Computed interface changes in a minibinder against an antibiotic biosynthesis monooxygenase

The target is an antibiotic biosynthesis monooxygenase from Ilumatobacter sp.; the sequence used may be one domain of the protein. The binder is an 89-residue minibinder. Every structure, ranking and binding effect described here is a computational prediction, not a measurement.

Target sequence: MSKISLIAKITAADGKSTDLRDALGRLVAAADEEDGLEVYSAHAANDEPGTFYFFELYRDGDALSTHGQSEAMKAAMAAVGECLGGAPELTMMTPVVAKGLDL
Starting design: SREVYKLIATILYGSFLAPKDKEYYKKLVKYSKDYVDKYFSKFSDEDGLVLAKVMKNKDFEKDDIIEIMKKWIENRSDEVVKEFLEILN

The predicted pose of the binder on its target:
């Protein structure tokens, strides 16, 4: 079964960059209970203040389709939503090779 | 199918905004319908049923889910359509 990866571009609403960063910390912490979500990392874009890129790695399609169902995740996702300046932009990918990831 | 994963991810990320932004929700519904209209032939019976569950879990309106999945529904057996509708109840 091949794993699923994606990158999501997430941009804070004007004046919400610090709040978004804090909310992303809670989001990542809430994801600890999702065993099939193997990598869930947010990265600040150095040249775009308030913009973050998420890299995500899912064990399989079942892990992806059940992502975000816990009450902790629902609460964390709502908090992130309060900070967003627009719709996230997604790029779906298939892992090919890696150092530091179990493919 | 790979095509269904893109829509699943889009719906999951759209759930950050859709509860508080009715205009964004309408855009998400339109995008989802256009996507299904384009790729329904790539979706298995299971893909469509999973997609219905994801939308239901993210509080999409029943009528919107049916409209989004219309092209997929038209290409399914009566038994699969019955399962789909049961998910929405």

The target site combines helix, strand and loop surfaces. Its helices contribute Leu64, Met77, Val80 and the acidic residues Asp62 and Glu82; its strands contribute Ala8, Glu56, Leu90 and Met92; its loops contribute His67, Gln69 and the stretch from Leu84 to Pro88. In the starting model, binder helix 1 supplies most of the contacts, with Tyr5, Tyr13, Phe16 and Leu17 against largely apolar surface. Binder helix 3 reaches Ser65, Gly68 and Gln69, and Tyr24 in helix 2 touches Ala87. Each mutant below is built on the current lead, which changes only when a mutant ranks better.

Mutant 1. The replacements are Y13L in helix 1 and V50I in helix 3. The mutant ranks far worse than the starting design, which remains the current lead. Binder Tyr13 lies against target Ala8, Glu56, Pro88 and Leu90 and hydrogen-bonds to Glu56, while Val50 only grazes Ser65. The mutant's modelled pose is too uncertain to show new contacts. Leucine cannot supply the hydroxyl or the aromatic ring of tyrosine, a plausible reason for the drop.

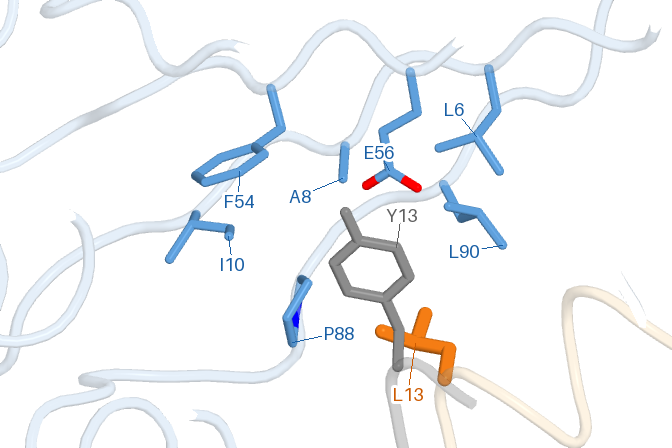
Close-up of Y13L, with the old side chain in gray, the new one in orange and target residues including Glu56, Pro88 and Leu90 in blue. Dashes in these pictures mark polar contacts in a single prediction; the text follows the consensus of the predictions, so the two can differ.

Mutant 2. I8M and A9R are neighboring replacements in helix 1. Together they are strongly disfavored by the calculation, and the current lead stands. Binder Ile8 sits against target Leu64 and Ser65, and Ala9 against Met92. No replacement contact can be read with confidence from the model. Arginine's bulk and charge probably suit the space beside apolar Met92 poorly, though I8M may share the blame.

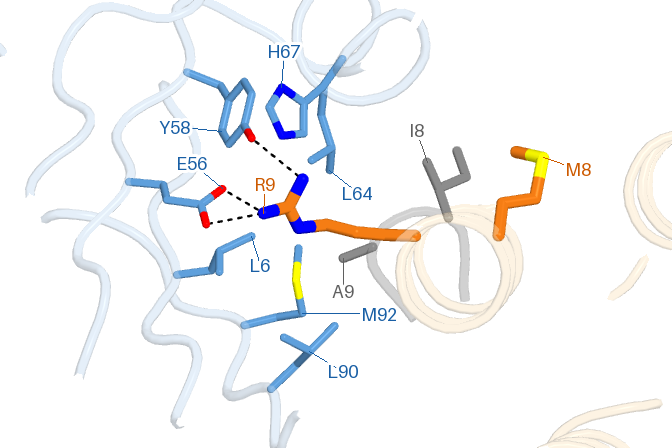
Close-up of A9R and I8M, with target residues including Leu64, Leu90 and Met92.

Mutant 3. Four helix 1 positions change: Y5N, K6R, L12M and F16G. This mutant underperforms the current lead in silico, so none is kept. Before replacement, binder Tyr5 covers target Ile4, Gly61 and Leu64; Lys6 touches Met92 and hydrogen-bonds to the backbone of Leu90; Leu12 meets Leu64 and His67; and Phe16 contacts Leu27, Met77, Val80 and Leu84. The new pose is unreliable. Losing two aromatic side chains probably leaves apolar target surface less well covered.

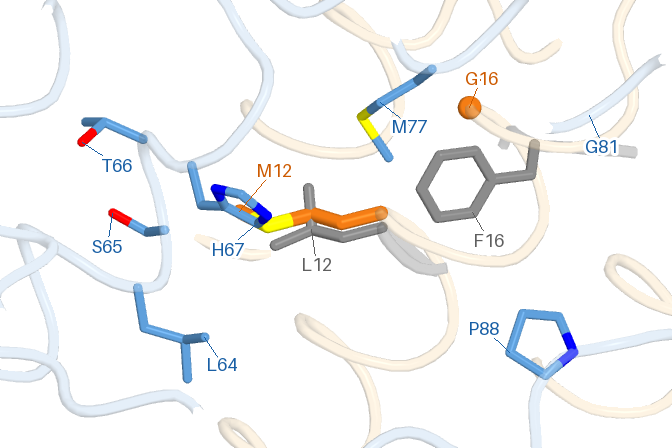
Close-up of L12M and F16G, with target residues including Leu64, His67 and Met77.

Mutant 4. Helix 1 receives Y5I, F16H, L17A and K20R. The combination is computed to be highly unfavorable, leaving the current lead in place. The original Tyr5 and Phe16 make the contacts described for mutant 3. Binder Leu17 lies on target Leu84, Gly86 and Ala87, and Lys20 touches Glu82 while hydrogen-bonding to the backbone of Gly81. The model gives no dependable view of their successors. A polar histidine and a small alanine likely cover this apolar surface less well, but the four effects cannot be separated.

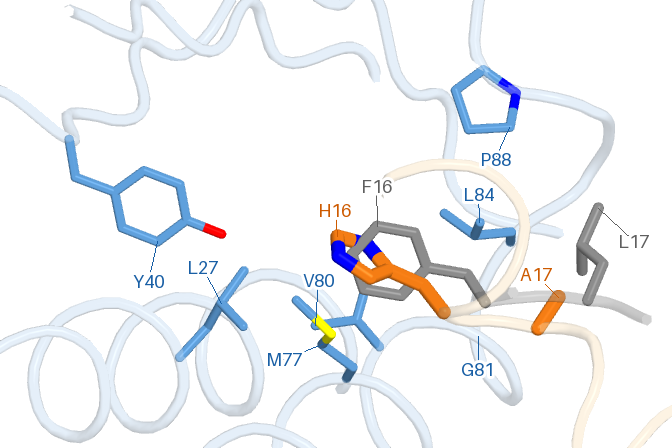
Close-up of F16H and L17A, with target residues including Met77, Val80 and Leu84.

Mutant 5. L12Q in helix 1 is paired with E46K in helix 3. The pair outperforms the current lead in silico by a large margin, and both replacements are carried forward. Binder Leu12 touches target Leu64 and His67; Gln12 keeps the His67 contact and hydrogen-bonds to the backbone of Leu64. Glu46 has no steady target contact, whereas Lys46 forms a salt bridge with Asp62. Binder Ile8 loses its contact with Leu64. A polar amide near exposed backbone and a positive charge near an acid are both sensible matches, but their shares of the gain are unknown.

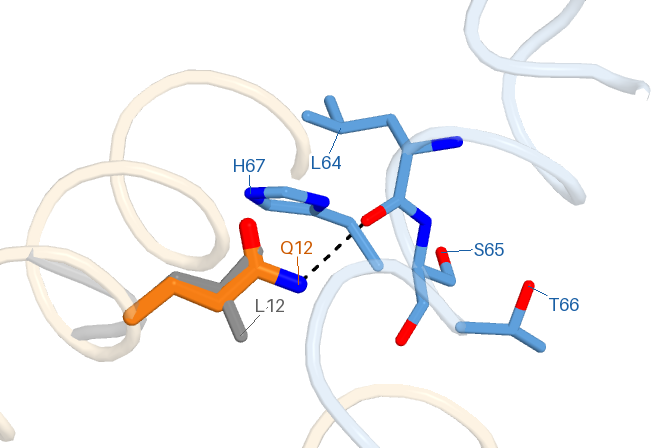
Close-up of L12Q, with target residues Leu64, Ser65, Thr66 and His67.

Mutant 6. Q12E in helix 1 joins V50I in helix 3. It ranks far worse than the current lead, and neither replacement is kept. Binder Gln12 gives up its hydrogen bond to the Leu64 backbone and its firm contact with target His67; Glu12 has only marginal contacts. Position 50 stays peripheral, near Asp62 and Ser65, while Ile8 regains Leu64. The negative charge of glutamate may suit this spot less well than a neutral amide.

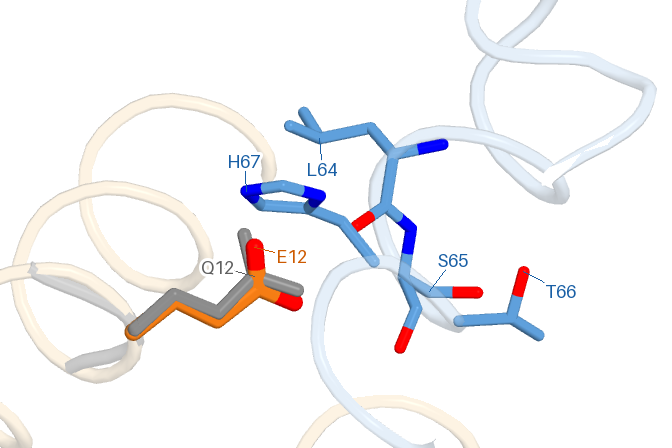
Close-up of Q12E, with target residues Leu64, Ser65, Thr66 and His67.

Mutant 7. Both replacements, V54H and N57T, lie in helix 3. By the score the mutant is inferior to the current lead, which is retained. Binder Val54 rests on target Ser65, but His54 only skims it; Thr57 keeps Asn57's contact with Gln69. Elsewhere, unchanged Gln12 gains Met77 but loses its hydrogen bond to the Leu64 backbone. That lost polar contact may contribute to the decline.

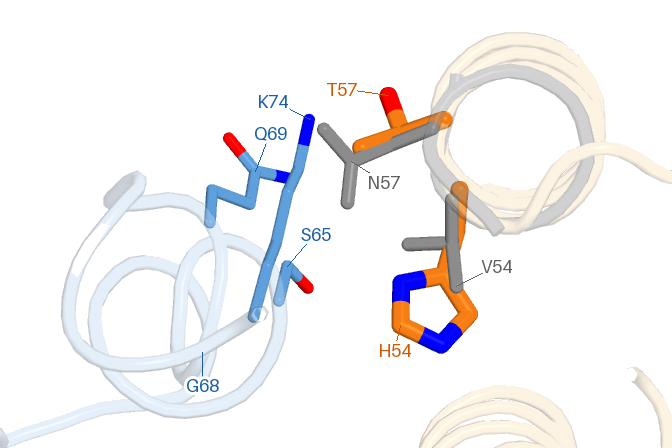
Close-up of N57T and V54H, with target residues Ser65, Gly68, Gln69 and Lys74.

Mutant 8. K6R and Y13W are both in helix 1. The calculation favors this mutant over the current lead, and both replacements are carried forward. Binder Arg6 maintains the Met92 contact made by Lys6. Trp13 keeps Tyr13's contacts with target Ala8, Glu56, Pro88 and Leu90, including the hydrogen bond to Glu56, and adds Ile10 and Phe54. Phe16 and Leu17 lose contact with Leu84, and Leu17 also leaves Ala87. Tryptophan's larger aromatic surface probably helps, though K6R is not tested separately.

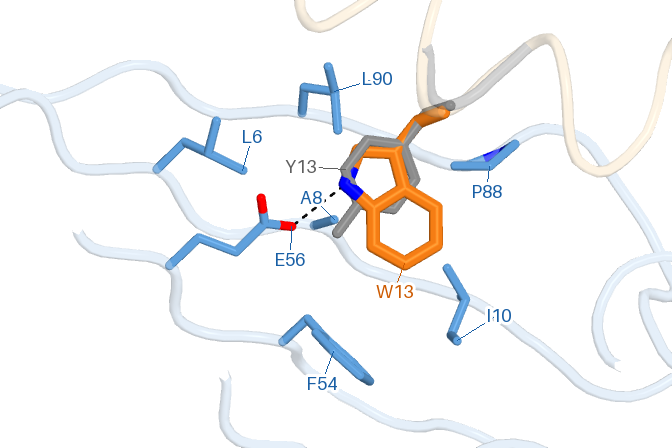
Close-up of Y13W, with target residues including Ile10, Phe54, Glu56 and Leu90.

Mutant 9. A9V and Q12N in helix 1 accompany V50L and N57Q in helix 3. The set is inferior by the score, and by a wide margin; the current lead is unchanged. Binder Val9 extends Ala9's Met92 contact to target Leu6, Leu64 and Leu90. Asn12 keeps the hydrogen bond to the Leu64 backbone but loses His67, perhaps because its side chain is shorter than glutamine's. Leu50 remains marginal, and Gln57 still meets Gln69. Such modest losses beside several gains do not explain the size of the fall.

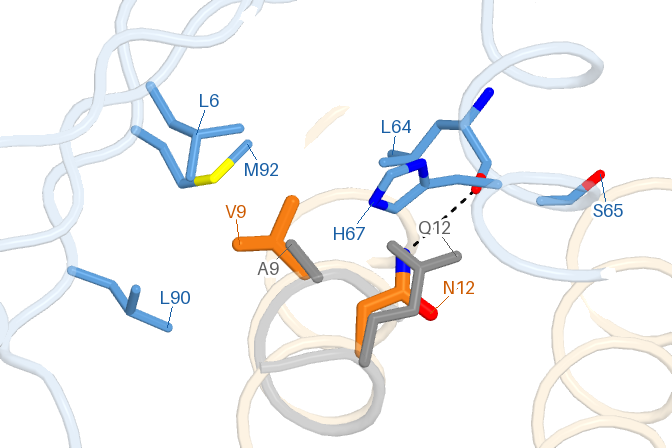
Close-up of A9V and Q12N, with target residues including Leu6, Leu64, His67 and Met92.

Mutant 10. A9V appears with Q12L, both in helix 1. The pair is computed to be unfavorable relative to the current lead, and neither is retained. Binder Val9 again reaches target Leu6, Leu64 and Leu90 as well as Met92. Leu12 still touches His67 but lacks Gln12's hydrogen bond to the Leu64 backbone. Leu17 also regains Leu84 and Ala87. Loss of the polar side chain is a plausible cost, one that the added apolar contacts do not offset in the ranking.

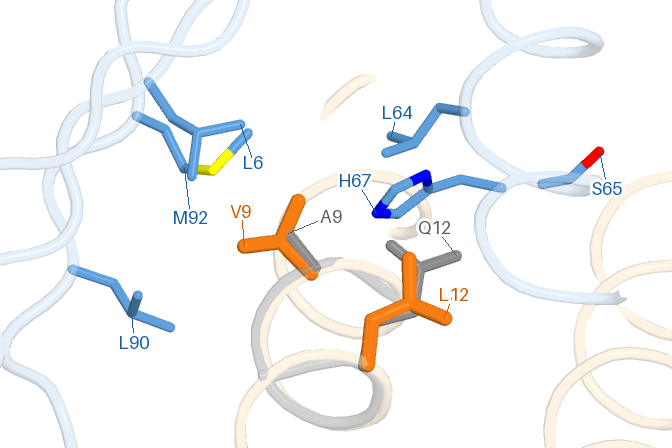
Close-up of A9V and Q12L, with target residues including Leu6, Leu64, His67 and Met92.

Mutant 11. F16M and L17Y in helix 1 are combined with V50A and M55L in helix 3. This mutant ranks better than the current lead, so all four replacements are carried forward. Binder Met16 keeps target Met77 and Val80 but gives up Phe16's contact with Leu27. Tyr17 spreads from Leu17's single contact at Gly86 to Leu84, Gly85, Gly86 and Ala87. Ala50 remains marginal, Leu55 has no steady target contact, and Lys20 loses its contact and hydrogen bond at Gly81. The larger aromatic side chain at position 17 may contribute, but its effect is not isolated.

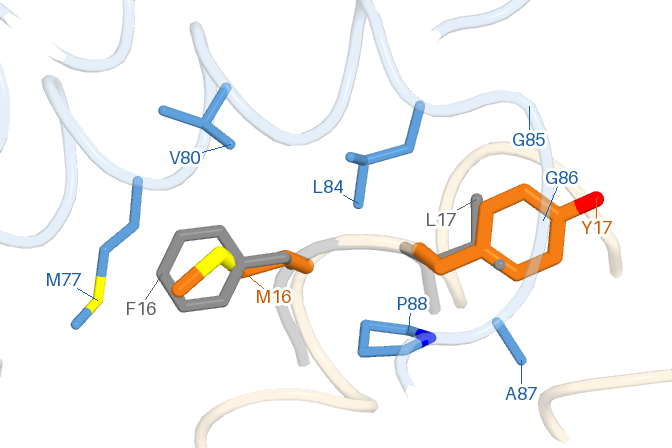
Close-up of F16M and L17Y, with target residues including Met77, Val80, Leu84 and Ala87.

Mutant 12. I8A, M16F and Y17V in helix 1 are tested with N57G in helix 3. The current lead outranks the result by a large margin and is kept. Binder Ala8 loses Ile8's contacts with target Leu64 and Ser65. Phe16 regains Leu27, but Val17 only brushes Leu84 and Gly86. Gly57 loses Asn57's hydrogen bond to the Gln69 backbone, and Lys20 loses one to Glu82. Three of the new side chains are smaller, which probably reduces coverage.

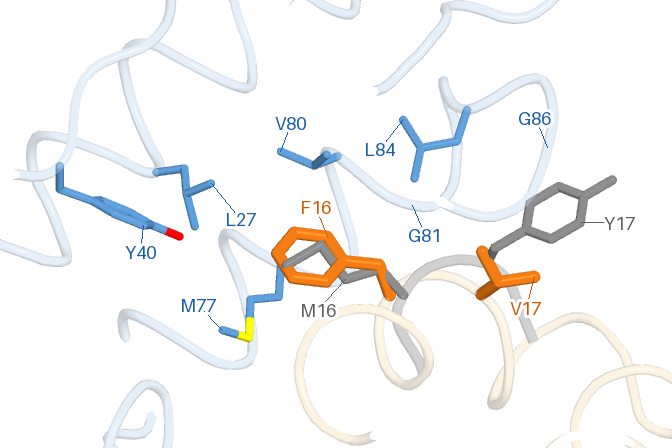
Close-up of M16F and Y17V, with target residues including Leu27, Met77, Val80 and Leu84.

Mutant 13. Y5N, Q12F and K20N fall in helix 1, and V54K in helix 3. Together they are strongly disfavored by the calculation, and the current lead persists. Binder Asn5 keeps only target Leu64 from Tyr5's contacts. Phe12 gains Met77 but lacks Gln12's hydrogen bonds to the Leu64 and His67 backbones. Asn20 loses the whole Lys20 interaction with Glu82 and Leu84. Lys54 does gain a hydrogen bond to the His67 backbone. Replacing positive Lys20 with a neutral residue near acidic Glu82 is one likely cost among several.

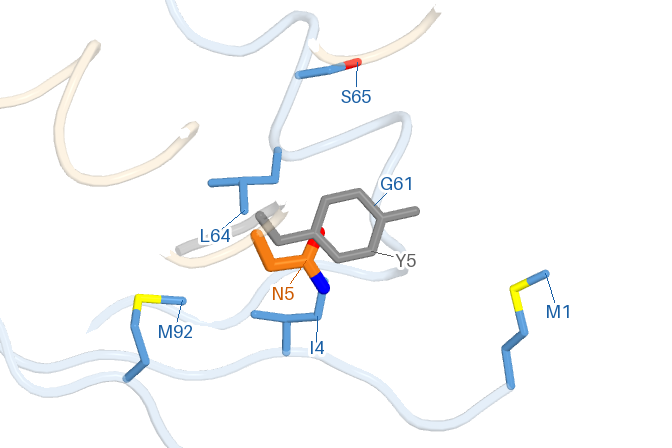
Close-up of Y5N, with target residues including Ile4, Gly61 and Leu64.

Mutant 14. The two replacements, K46D and K53H, are in helix 3. This mutant underperforms the current lead in silico, and neither is kept. Binder Lys46 has a salt bridge with target Asp62, which Asp46 cannot form; Lys53's slight contact with Gln69 also disappears. Gln12 loses its hydrogen bond to the His67 backbone, while Val54 gains Ser65. Placing a negative charge near Asp62 probably introduces repulsion.

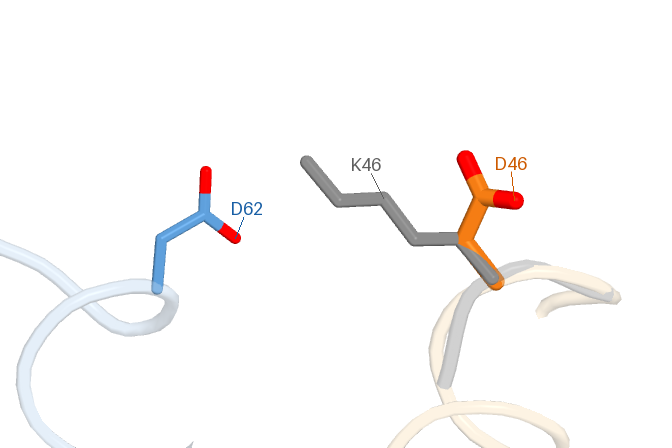
Close-up of K46D, with target residue Asp62.

Mutant 15. M16I in helix 1 is joined by Y24F in helix 2. The mutant ranks worse, and the current lead holds. Binder Ile16 still contacts target Met77 and Val80, and Phe24 still contacts Ala87. Tyr17 exchanges Gly85 for Pro88. These nearly unchanged contacts offer no clear reason for the decline.

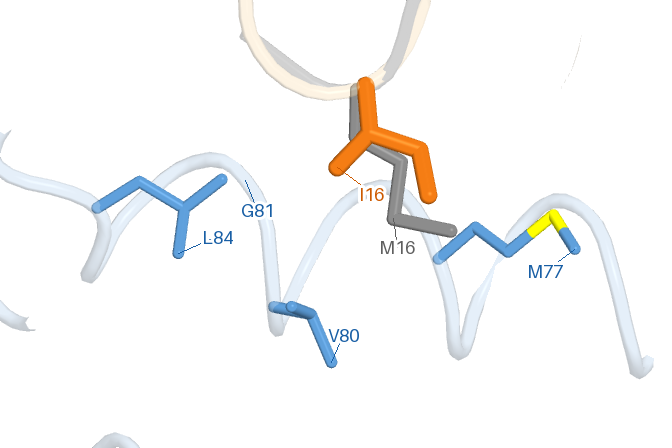
Close-up of M16I, with target residues Met77, Val80, Gly81 and Leu84.

Mutant 16. Helix 1 carries Q12G, W13G, Y17L and K20R. The set is computed to be far less favorable than the current lead, which stays in place. Binder Gly12 has no steady contact, and Gly13 merely grazes target Pro88 and Leu90 where Trp13 made broad contacts and a hydrogen bond to Glu56. Leu17 keeps only Gly86 and Ala87. Arg20 still touches Glu82 and hydrogen-bonds to the backbones of Gly81 and Leu84, while Arg6 loses Met92. Removing the large aromatic side chain at position 13 is a likely major cost.

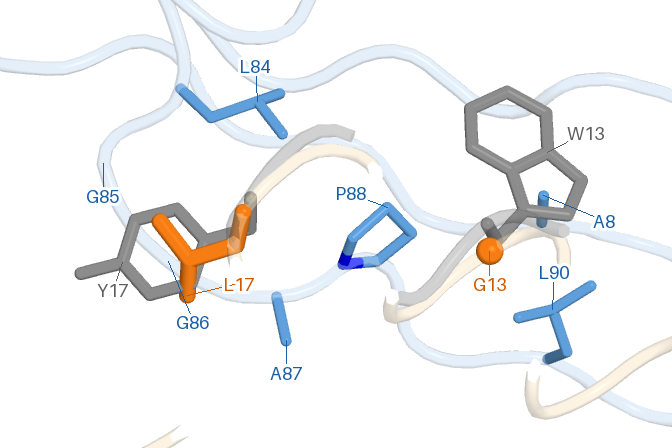
Close-up of W13G and Y17L, with target residues including Ala8, Leu84, Pro88 and Leu90.

Mutant 17. R6H, Y17H and K20R in helix 1 are combined with Y24R in helix 2. The mutant is far inferior by the score, and no replacement is adopted. Binder His6 retains target Met92, but His17 has only slight contact with Gly81 and Leu84. Arg20 loses Lys20's contacts and backbone hydrogen bonds at Glu82 and Leu84. Arg24 gives up Ala87 for faint contact with Leu84 and Gly85. Replacing two tyrosines with more polar side chains probably weakens the apolar coverage.

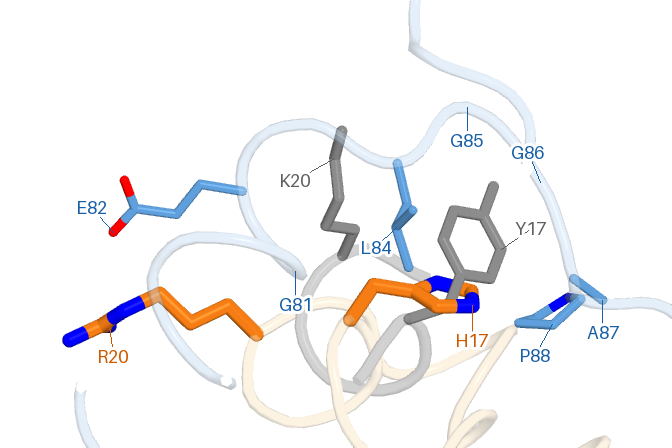
Close-up of Y17H and K20R, with target residues including Glu82, Leu84, Gly86 and Ala87.

The best design overall is therefore mutant 11. Relative to the starting design it carries K6R, L12Q, Y13W, F16M, L17Y, E46K, V50A and M55L, and it is predicted to be far better.

Final design: SREVYRLIATIQWGSMYAPKDKEYYKKLVKYSKDYVDKYFSKFSDKDGLALAKVLKNKDFEKDDIIEIMKKWIENRSDEVVKEFLEILN

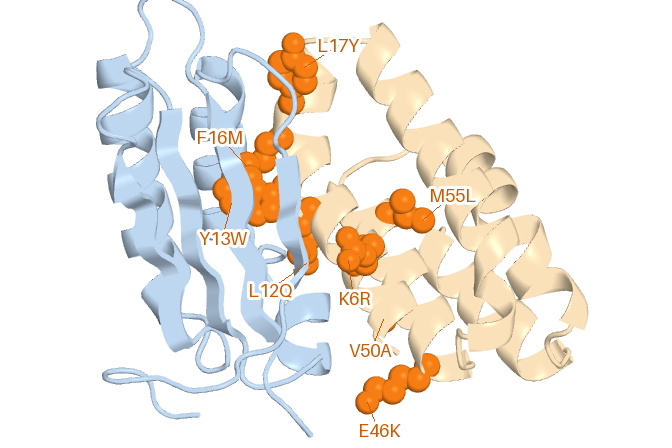
The whole final complex, with the target in pale blue, the binder in pale orange and the side chains that differ from the start as orange spheres.

The predictions favor a binder whose first helix presents broad aromatic side chains to the apolar parts of this target. At position 13, tryptophan covers the strand surface around Ala8, Phe54 and Leu90 while hydrogen-bonding to Glu56; mutants with leucine or glycine there rank far worse. At position 17, tyrosine spans Leu84 to Ala87, and alanine, valine, leucine and histidine appear only in disfavored combinations. Tyr5 and Ile8 are also best kept, as every mutant that changes either one loses rank.

Position 12 favors a neutral, polar side chain long enough to reach both the backbone around Leu64 and His67. Glutamine does this; glutamate, asparagine, leucine, phenylalanine and glycine all occur in losing mutants. Charge matching matters too: Lys46 suits Asp62, and Lys20 suits the area around Glu82. Arginine at position 20 appears only in losing sets, so it is not a proven substitute.

Other preferences are less certain. Alanine is favored at position 9, since arginine and valine both accompany losses, even though valine adds contacts. Methionine is retained at position 16, but the contacts do not show why phenylalanine or isoleucine should be worse. Arg6, Tyr24, Asn57 and Lys58 complete the predicted interface. The main things to avoid are small side chains at the broad apolar contacts, acidic ones near Asp62, and the assumption that more contacts mean a better ranking. Because replacements were always tested together, these remain patterns in the predictions, not isolated effects.